# Nanobody changes against a cysteine-rich CPCC domain-containing protein

The target was a cysteine-rich CPCC domain-containing protein from a Magnetococcales bacterium.

Target sequence: MQATNNDKPRTHCLVCGFDFGQEVIREDDCPCCGFFMGYFWEDAGLEHIRIGRLHWIEKQKARWDSPAMQPAEWSVDKAWAQVRANVPKKFQ

Starting nanobody, numbered sequentially: QVQLVESGGGLVQPRGSLRLSCAASGFTDDILLISWYRQAPGKEREMVSTIIHVTGSTNYSDSVKGRFTISRDNAKNTVYLHMNSLKPEDTAVYYCNAFTRRGEPWGQGTQVTVSS

In silico complex, binder last:
């Protein structure tokens, strides 16, 4: 989501681009990158989102926090593709 | 969960030195960066220094740049703040704060008093 507005709910993780398929619930962890949604939605700034993404890619090697939900054929390249497709450009 | 404990505060003379420690425990692999803040009586809490774990990059507020050094000992899960050339205006409660995947815990703080 490029800017906060009251028209549409956010449905994707701002760190990794995971699609919840519904409005993001602030008390949930992202099953993909593992980041707490309320914290990153409410308190984190752009630089912290980017540091978190770097940590996920570089230290965690883009592994899913919920391994059972990780797609077959997952890779760092697919993780970047998800980010590019789903994270608003302002937060990339 | 991540827990932070500060130590090393005390009374020191002007132009003196002190080393603060911020020991992390719990899910320390969740830590993305550690920051030191300070709060003097009647003032707002202000950022002092930050270290980013994945890159090792460090930042300092203008008021402490050149006098304070932040460093990290990965083996001990501990971040240090080396404070040199201390001034009475450095008197404050110093807090460490962690930005983590799942929250932003604070320590309880350690008092630094620089005598006038």
């Amino acid at each position: 989501m490029q800017a906060t507005n009251n028209d549409k709910p956010r449905t994707h993780c701002l760190v990794c681009g995971f699609d919840f398929g519904q409005e993001v619930i602030r008390e949930d962890d992202c099953p993909c990158c593992g980041f707490f949604m309320g914290y990153f939605w409410e308190d984190a700034g752009l630089e912290h989102i980017r540091i978190g993404r770097l940590h996920w890619i570089e230290k965690q090697k883009a592994r899913w926090d919920s391994p059972a939900m990780q797609p077959a054929e997952w890779s760092v390249d697919k993780a970047w593709a998800q980010v590019r497709a789903n994270v608003p450009k302002k937060f990339q | 969960q991540v827990q932070l404990v500060e130590s090393g505060g005390g009374l020191v003379q002007p132009r003196g030195s002190l080393r603060l420690s911020c020991a992390a425990s719990g899910f320390t692999d969740d830590i993305l960066l550690i920051s030191w803040y300070r709060q003097a009586p009647g003032k707002e809490r202000e950022m002092v220094s930050t270290i980013i774990h994945v890159t090792g990059s460090t930042n300092y507020s203008d008021s402490v740049k050149g006098r304070f050094t932040i460093s990290r000992d990965n083996a001990k899960n501990t971040v240090y703040l080396h404070m040199n050339s201390l001034k009475p205006e450095d008197t404050a409660v110093y807090y460490c704060n962690a930005f983590t995947r799942r929250g932003e815990p604070w320590g309880q703080g350690t008092q630094v008093t620089v005598s006038s």

All structures and binding outcomes here were computed, with no measured affinities behind them.

## The CDR3 arginines and CDR1 position 31

Trial 1 combined p.Arg101Asn and p.Arg102His. Both arginines formed salt bridges with target Asp65. Arg101 also contacted the target's Cys33 backbone, Phe35, Phe36 and Gln60, while Arg102 reached its Asp29 and Gly34. The predicted binding outlook was negative. The salt bridges disappeared, as did the Cys33 and Gln60 contacts, although His102 hydrogen-bonded to target Asp29. Shorter, largely uncharged side chains probably suited this acidic patch less well.

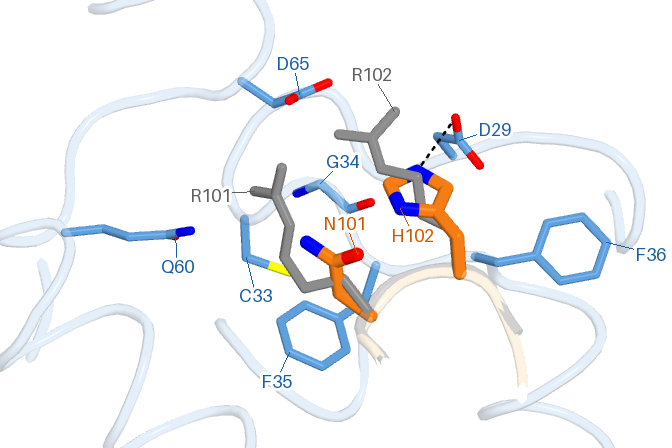
p.Arg101Asn and p.Arg102His near target Asp29, Phe35 and Asp65, with old side chains gray, new ones orange and target residues blue. Here and below, any dashes link polar atoms that lie close in one sampled model; the text goes by what most predictions agree on, which may be fewer bonds.

Trial 2 made p.Ile31Leu, where the isoleucine only grazed target His55. The modelled result was a regression from the working design. Leucine grazed the same histidine, so the contacts offered no explanation.

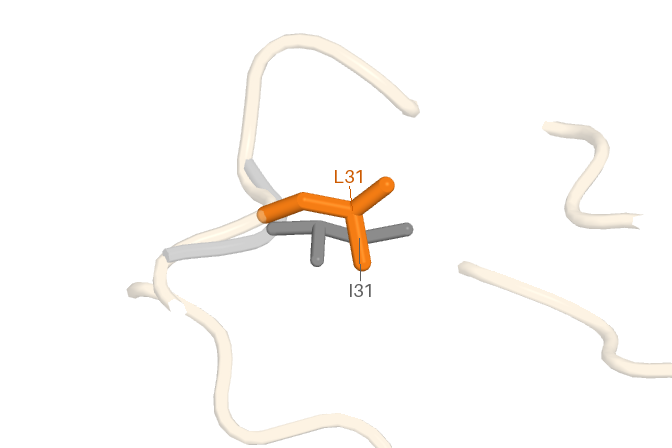
p.Ile31Leu, with no target residue close enough to draw.

Trial 3 paired p.Ile31Tyr, at that marginal His55 contact, with p.Arg101Leu, at the arginine spanning target Cys33, Gln60 and Asp65. Predicted binding came out far weaker. Tyr31 made no lasting contact, and Leu101 kept only the packing on target Phe35 and the backbone bond to Phe36. Losing the polar tip at 101 plausibly hurt, but the tyrosine may have contributed.

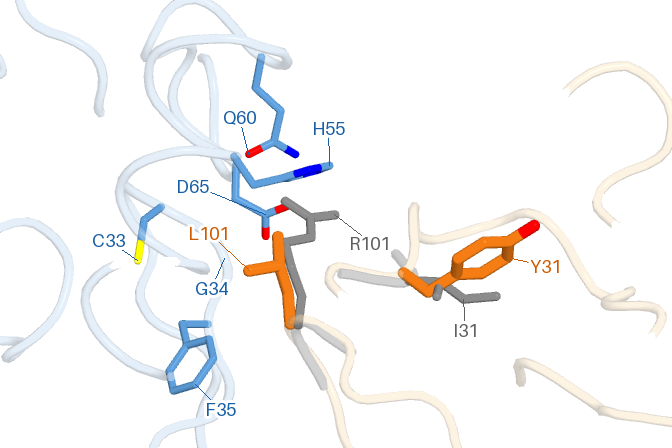
p.Arg101Leu and p.Ile31Tyr with target Cys33, Phe35, His55, Gln60 and Asp65.

## CDR2 and the CDR3 loop

Trial 4 introduced p.Ile52Val, where CDR2 rested on target Ile51, and p.Arg101Lys, at the same CDR3 arginine. So changed, the nanobody was expected to bind more strongly. Val52 still touched target Ile51. Lys101 gave up the salt bridge to target Asp65 but kept the Cys33, Phe35 and Phe36 contacts, packed against Gly34 and hydrogen-bonded to Gln60. Its slimmer charged tip may have fitted better, though neither change was isolated. Both were carried forward.

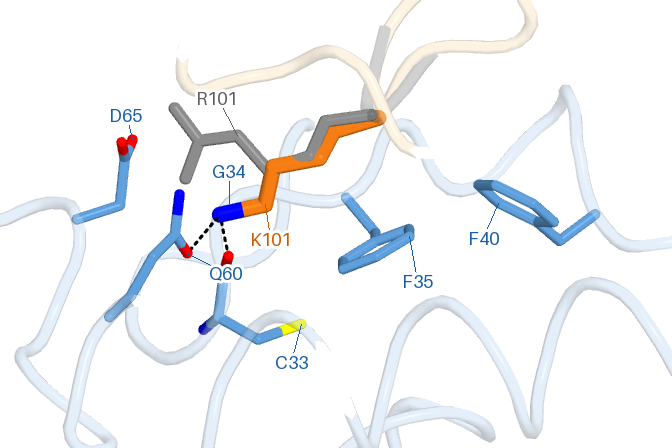
p.Arg101Lys among target Cys33, Gly34, Phe35, Gln60 and Asp65.

Trial 5 made p.Val54Ile, at a CDR2 valine lying against target Leu54, His55 and Lys59. The computed outlook was neutral. Ile54 kept Leu54 but exchanged the other partners for Glu58. Binder Asp29 gained a salt bridge to target Lys59, while binder Arg102 lost its bridge to target Asp29. These shifts may have cancelled out, and valine stayed.

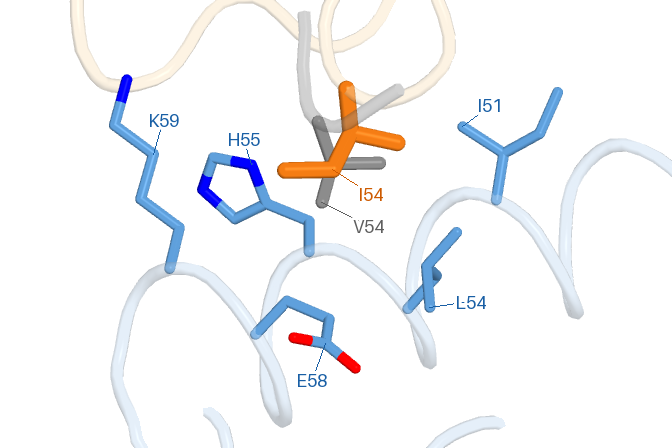
p.Val54Ile beside target Leu54, His55, Glu58 and Lys59.

Trial 6 made p.Gly103Ser, at a CDR3 glycine with no persistent target contact. The prediction was an improvement, and serine joined the working design. It made no persistent contact either. Serine allows fewer backbone conformations than glycine and may have steadied the loop, but the contacts did not explain the gain.

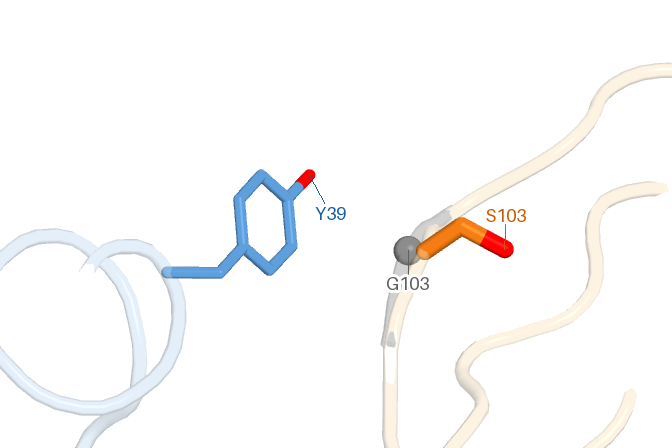
p.Gly103Ser near target Tyr39.

## CDR1 and CDR2 along the target helix

Trial 7 made p.Leu32Trp. This CDR1 leucine nestled against target Phe35, Phe40, Gly52 and His55. With tryptophan, modelled binding came out far weaker. The partners stayed the same, while binder Arg102 stopped packing on target Gly34. The bulky indole probably crowded a site with little spare room.

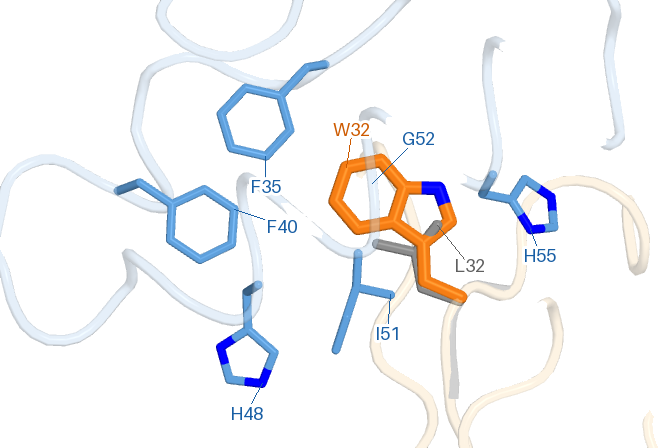
p.Leu32Trp among target Phe35, Phe40, Gly52 and His55.

Trial 8 combined p.Asp30Ser, at a light contact with target Gln60, and the reversion p.Val52Ile, against target Ile51. This version was predicted to bind less strongly. Ser30 had no regular partner, and Ile52 still met target Ile51. Binder Asp29 lost its backbone bond to target Gln60, and binder Leu32 and Val54 lost some helix packing. Either change could have nudged the loops out of place.

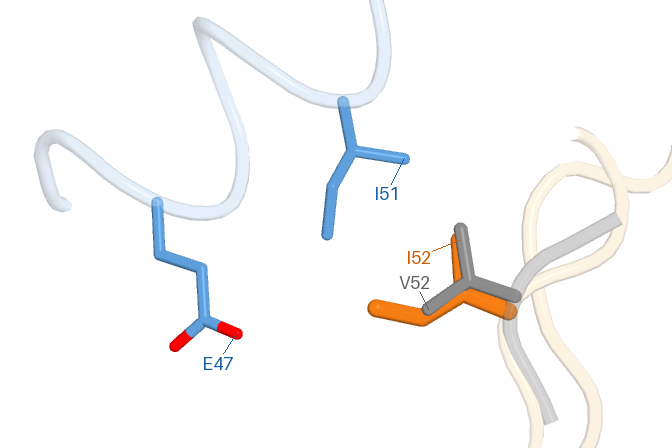
p.Val52Ile near target Glu47 and Ile51.

Trial 9 paired p.Asp29Tyr with p.Leu32Ser. The binder's aspartate hydrogen-bonded to target His55 and Gln60, and the leucine occupied the site beside target Phe35. The predicted outlook was strongly negative. No reliable binding pose emerged, so new contacts could not be read. Removing a polar anchor and a hydrophobic one together may have been too much.

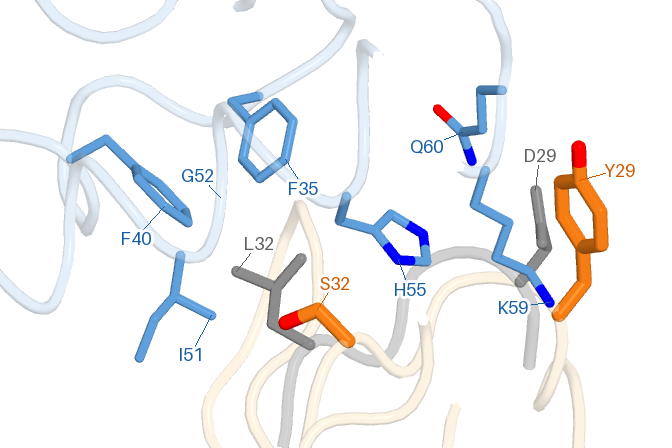
p.Leu32Ser and p.Asp29Tyr with target Phe35, Phe40, His55, Lys59 and Gln60.

Trial 10 made p.Leu32Val alone, shortening the side chain that touched target Phe35, Phe40, Gly52 and His55. The computed result was an improvement, and the change was kept. Val32 sat against target Phe35, Ile51 and His55. Binder Asp29 gained a salt bridge to target Lys59, Phe99 reached target Phe35, and the Ser103 backbone bonded to target Tyr39. A smaller hydrophobic residue probably let both loops settle more snugly.

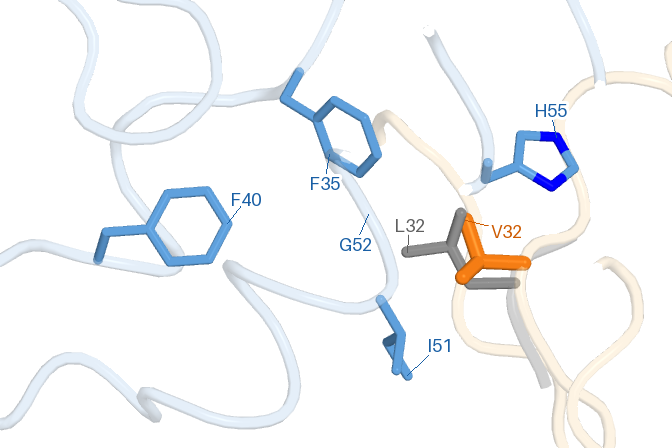
p.Leu32Val among target Phe35, Ile51, Gly52 and His55.

## CDR1 and CDR3 around target Phe35 and Tyr39

Trial 11 combined p.Val32Ile, against target Phe35, Ile51 and His55, with p.Lys101Arg, at the lysine bonded to target Cys33 and Gln60. Predicted binding came out far weaker. Ile32 added target Gly52, and Arg101 recovered the Asp65 salt bridge. However, binder Asp29 lost target Lys59, and Phe99 lost target Phe35 and Tyr39. The larger residues may have gained local contacts at their neighbours' expense.

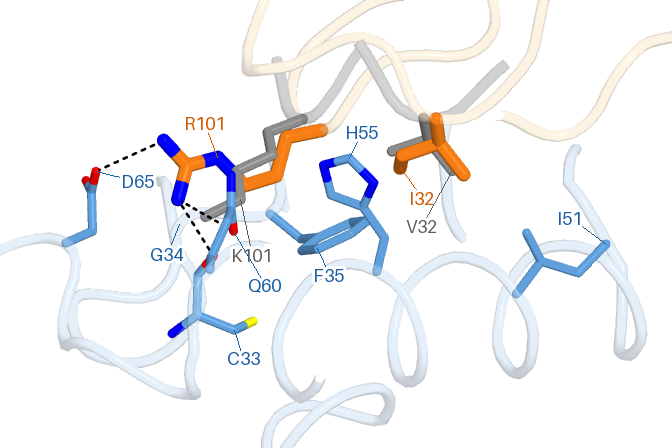
p.Lys101Arg and p.Val32Ile with target Phe35, Ile51, His55, Gln60 and Asp65.

Trial 12 made p.Lys101Pro, at that same lysine, and p.Ser103Gly, where the backbone bonded to target Tyr39. The resulting nanobody was expected to bind much less strongly. Gly103 kept its bond, but Pro101 no longer touched target Cys33, Gly34 or Gln60, and binder Asp29 lost target Lys59 and Gln60. Proline lacks lysine's reach and charge, a likely cost, and reverting the serine probably added to it.

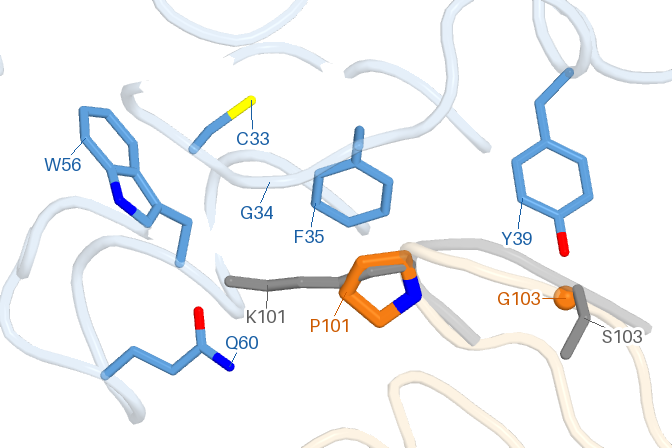
p.Lys101Pro and p.Ser103Gly with target Cys33, Gly34, Phe35, Tyr39 and Gln60.

Trial 13 made p.Thr100Phe, at a CDR3 threonine whose backbone bonded to target Tyr39. The modelled outlook was strongly negative. That bond survived, and binder His53 gained packing on target Lys59, but binder Asp29 lost its side-chain bond to target Gln60. The ring found no target partner and may have disturbed the loop, though the contacts hardly explained so large a drop.

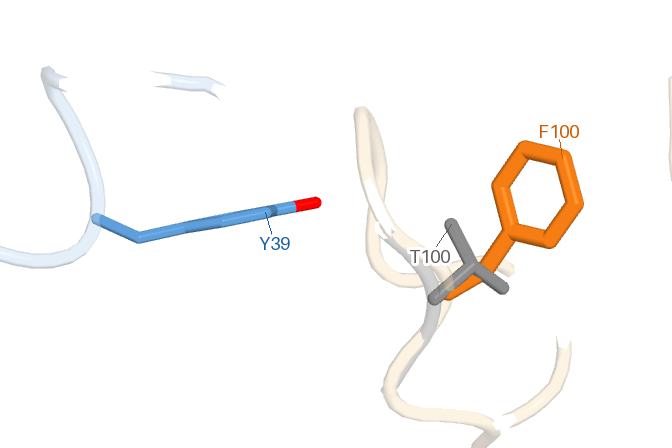
p.Thr100Phe near target Tyr39.

Trial 14 paired p.Ile31Tyr, at the edge of target His55, with p.Val32Ile, against target Phe35, Ile51 and His55. The prediction was a large regression. Tyr31 only brushed His55, and Ile32 again reached target Gly52. The contacts from binder Asp29, Phe99 and Ser103 that had arrived with valine all disappeared. That suggested crowding at 32, but isoleucine was never tried there alone.

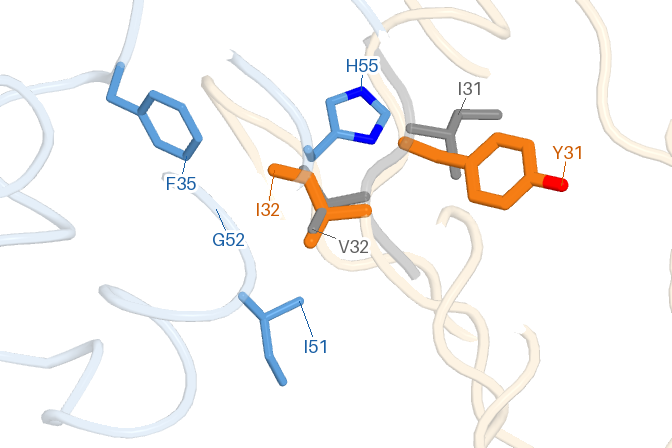
p.Val32Ile and p.Ile31Tyr with target Phe35, Ile51, Gly52 and His55.

Trial 15 combined p.Val32Asn and p.Lys101Val. Both old residues touched target Phe35, with the valine also on the helix and the lysine bonded to target Cys33 and Gln60. Computed binding came out far weaker, and no dependable pose was found. Putting an amide in a hydrophobic site and a short hydrocarbon in a polar one probably mismatched both.

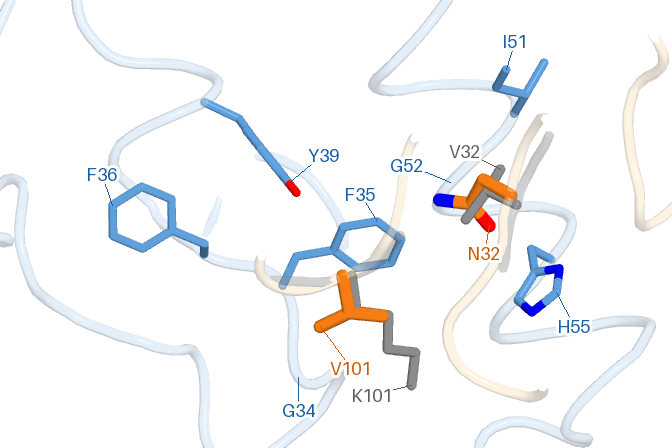
p.Lys101Val and p.Val32Asn laid onto the earlier design's pose, with target Gly34, Phe35, Ile51 and His55.

## CDR1 positions 29 and 33

Trial 16 made p.Asp29Leu. The binder's aspartate formed salt bridges with target Lys59 and Arg63 and hydrogen bonds with His55 and Gln60. With leucine, the nanobody was predicted to bind much less strongly. Only the backbone bond to His55 remained, and binder Ser103 lost target Tyr39. Leucine is similar in size but uncharged, so the missing carboxylate was the likely cause.

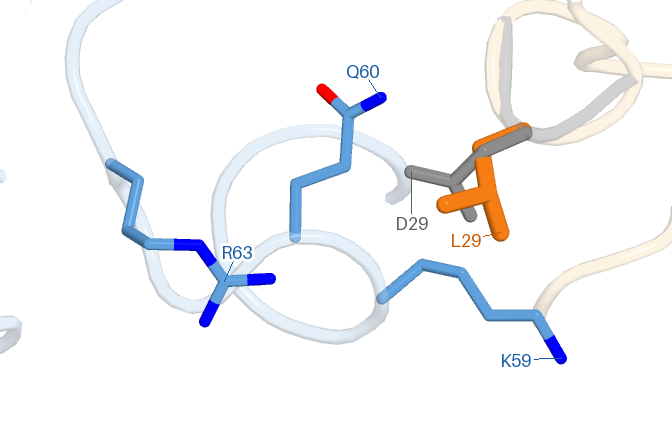
p.Asp29Leu facing target Lys59, Gln60 and Arg63.

Trial 17 made p.Asp29Tyr alone, at the same link to target Lys59, Gln60 and Arg63. The computed outlook was strongly negative. Tyr29 packed against and hydrogen-bonded to target Lys59, and binder Lys101 gained a salt bridge to target Asp65. Those gains apparently could not replace the charge pairing with Lys59 and Arg63.

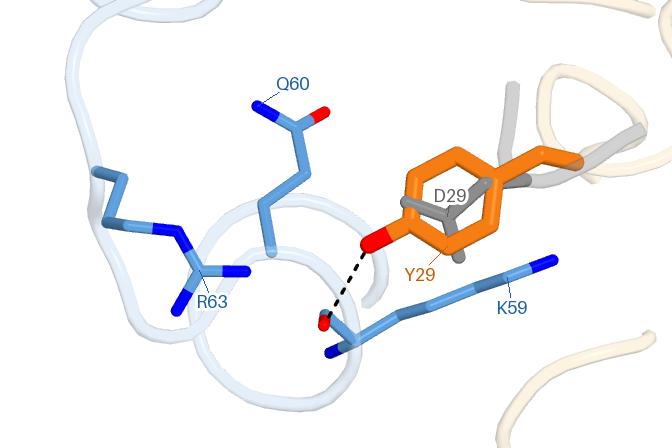
p.Asp29Tyr facing target Lys59, Gln60 and Arg63.

Trial 18 made p.Leu33Tyr, where the leucine leaned on target Ile51. The modelled result was a regression. Tyr33 touched target His48 instead, while binder Phe99 lost target Phe35 and Ser103 lost target Tyr39. The longer aromatic side chain may have displaced CDR3.

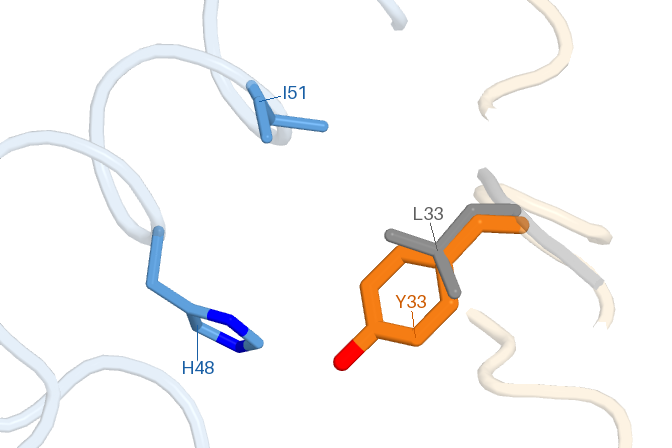
p.Leu33Tyr near target His48 and Ile51.

## The overall interface

The best design came from trial 10 and carried p.Leu32Val, p.Ile52Val, p.Arg101Lys and p.Gly103Ser. It was predicted to bind far better than the starting nanobody, with a confidently modelled interface.

Final sequence: QVQLVESGGGLVQPRGSLRLSCAASGFTDDIVLISWYRQAPGKEREMVSTIVHVTGSTNYSDSVKGRFTISRDNAKNTVYLHMNSLKPEDTAVYYCNAFTKRSEPWGQGTQVTVSS

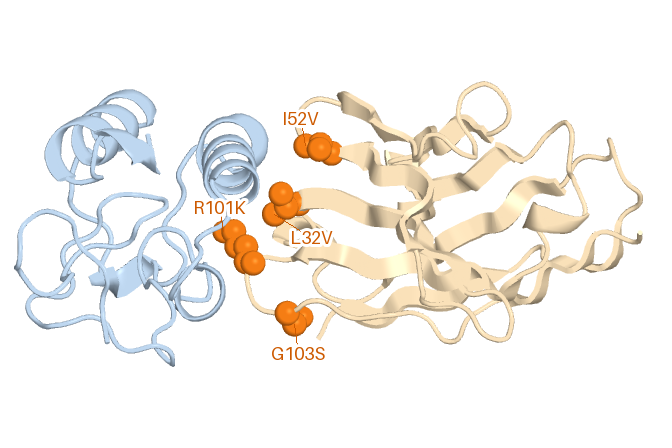
The final complex, with the target pale blue, the binder pale orange and side chains that differ from the start as orange spheres.

The predictions favored a compact hydrophobic centre flanked by matched charges. In that centre, binder Val32, Leu33, Val52 and Val54 covered target Phe35, Ile51, Leu54 and His55, with Phe99 against target Phe35, Tyr39 and His48. Valine did best at 32, and position 54 also tolerated isoleucine.

On the flanks, the models favored aspartate at binder position 29, facing target Lys59 and Arg63, and long, positive side chains in CDR3. Lys101 reached the target's Cys33 backbone and Gln60, and Arg102 its Asp29 and Asp65, although neither position was changed alone. Thr100 and Ser103, which met target Tyr39 through their backbones, were preferred, as was Ile31 despite its minimal contact.

The predictions argued against removing those charges, placing aromatic rings at binder positions 32, 33 or 100 and, less certainly, making 32 polar. An added contact was no guarantee of stronger predicted binding, especially when neighbouring residues lost theirs.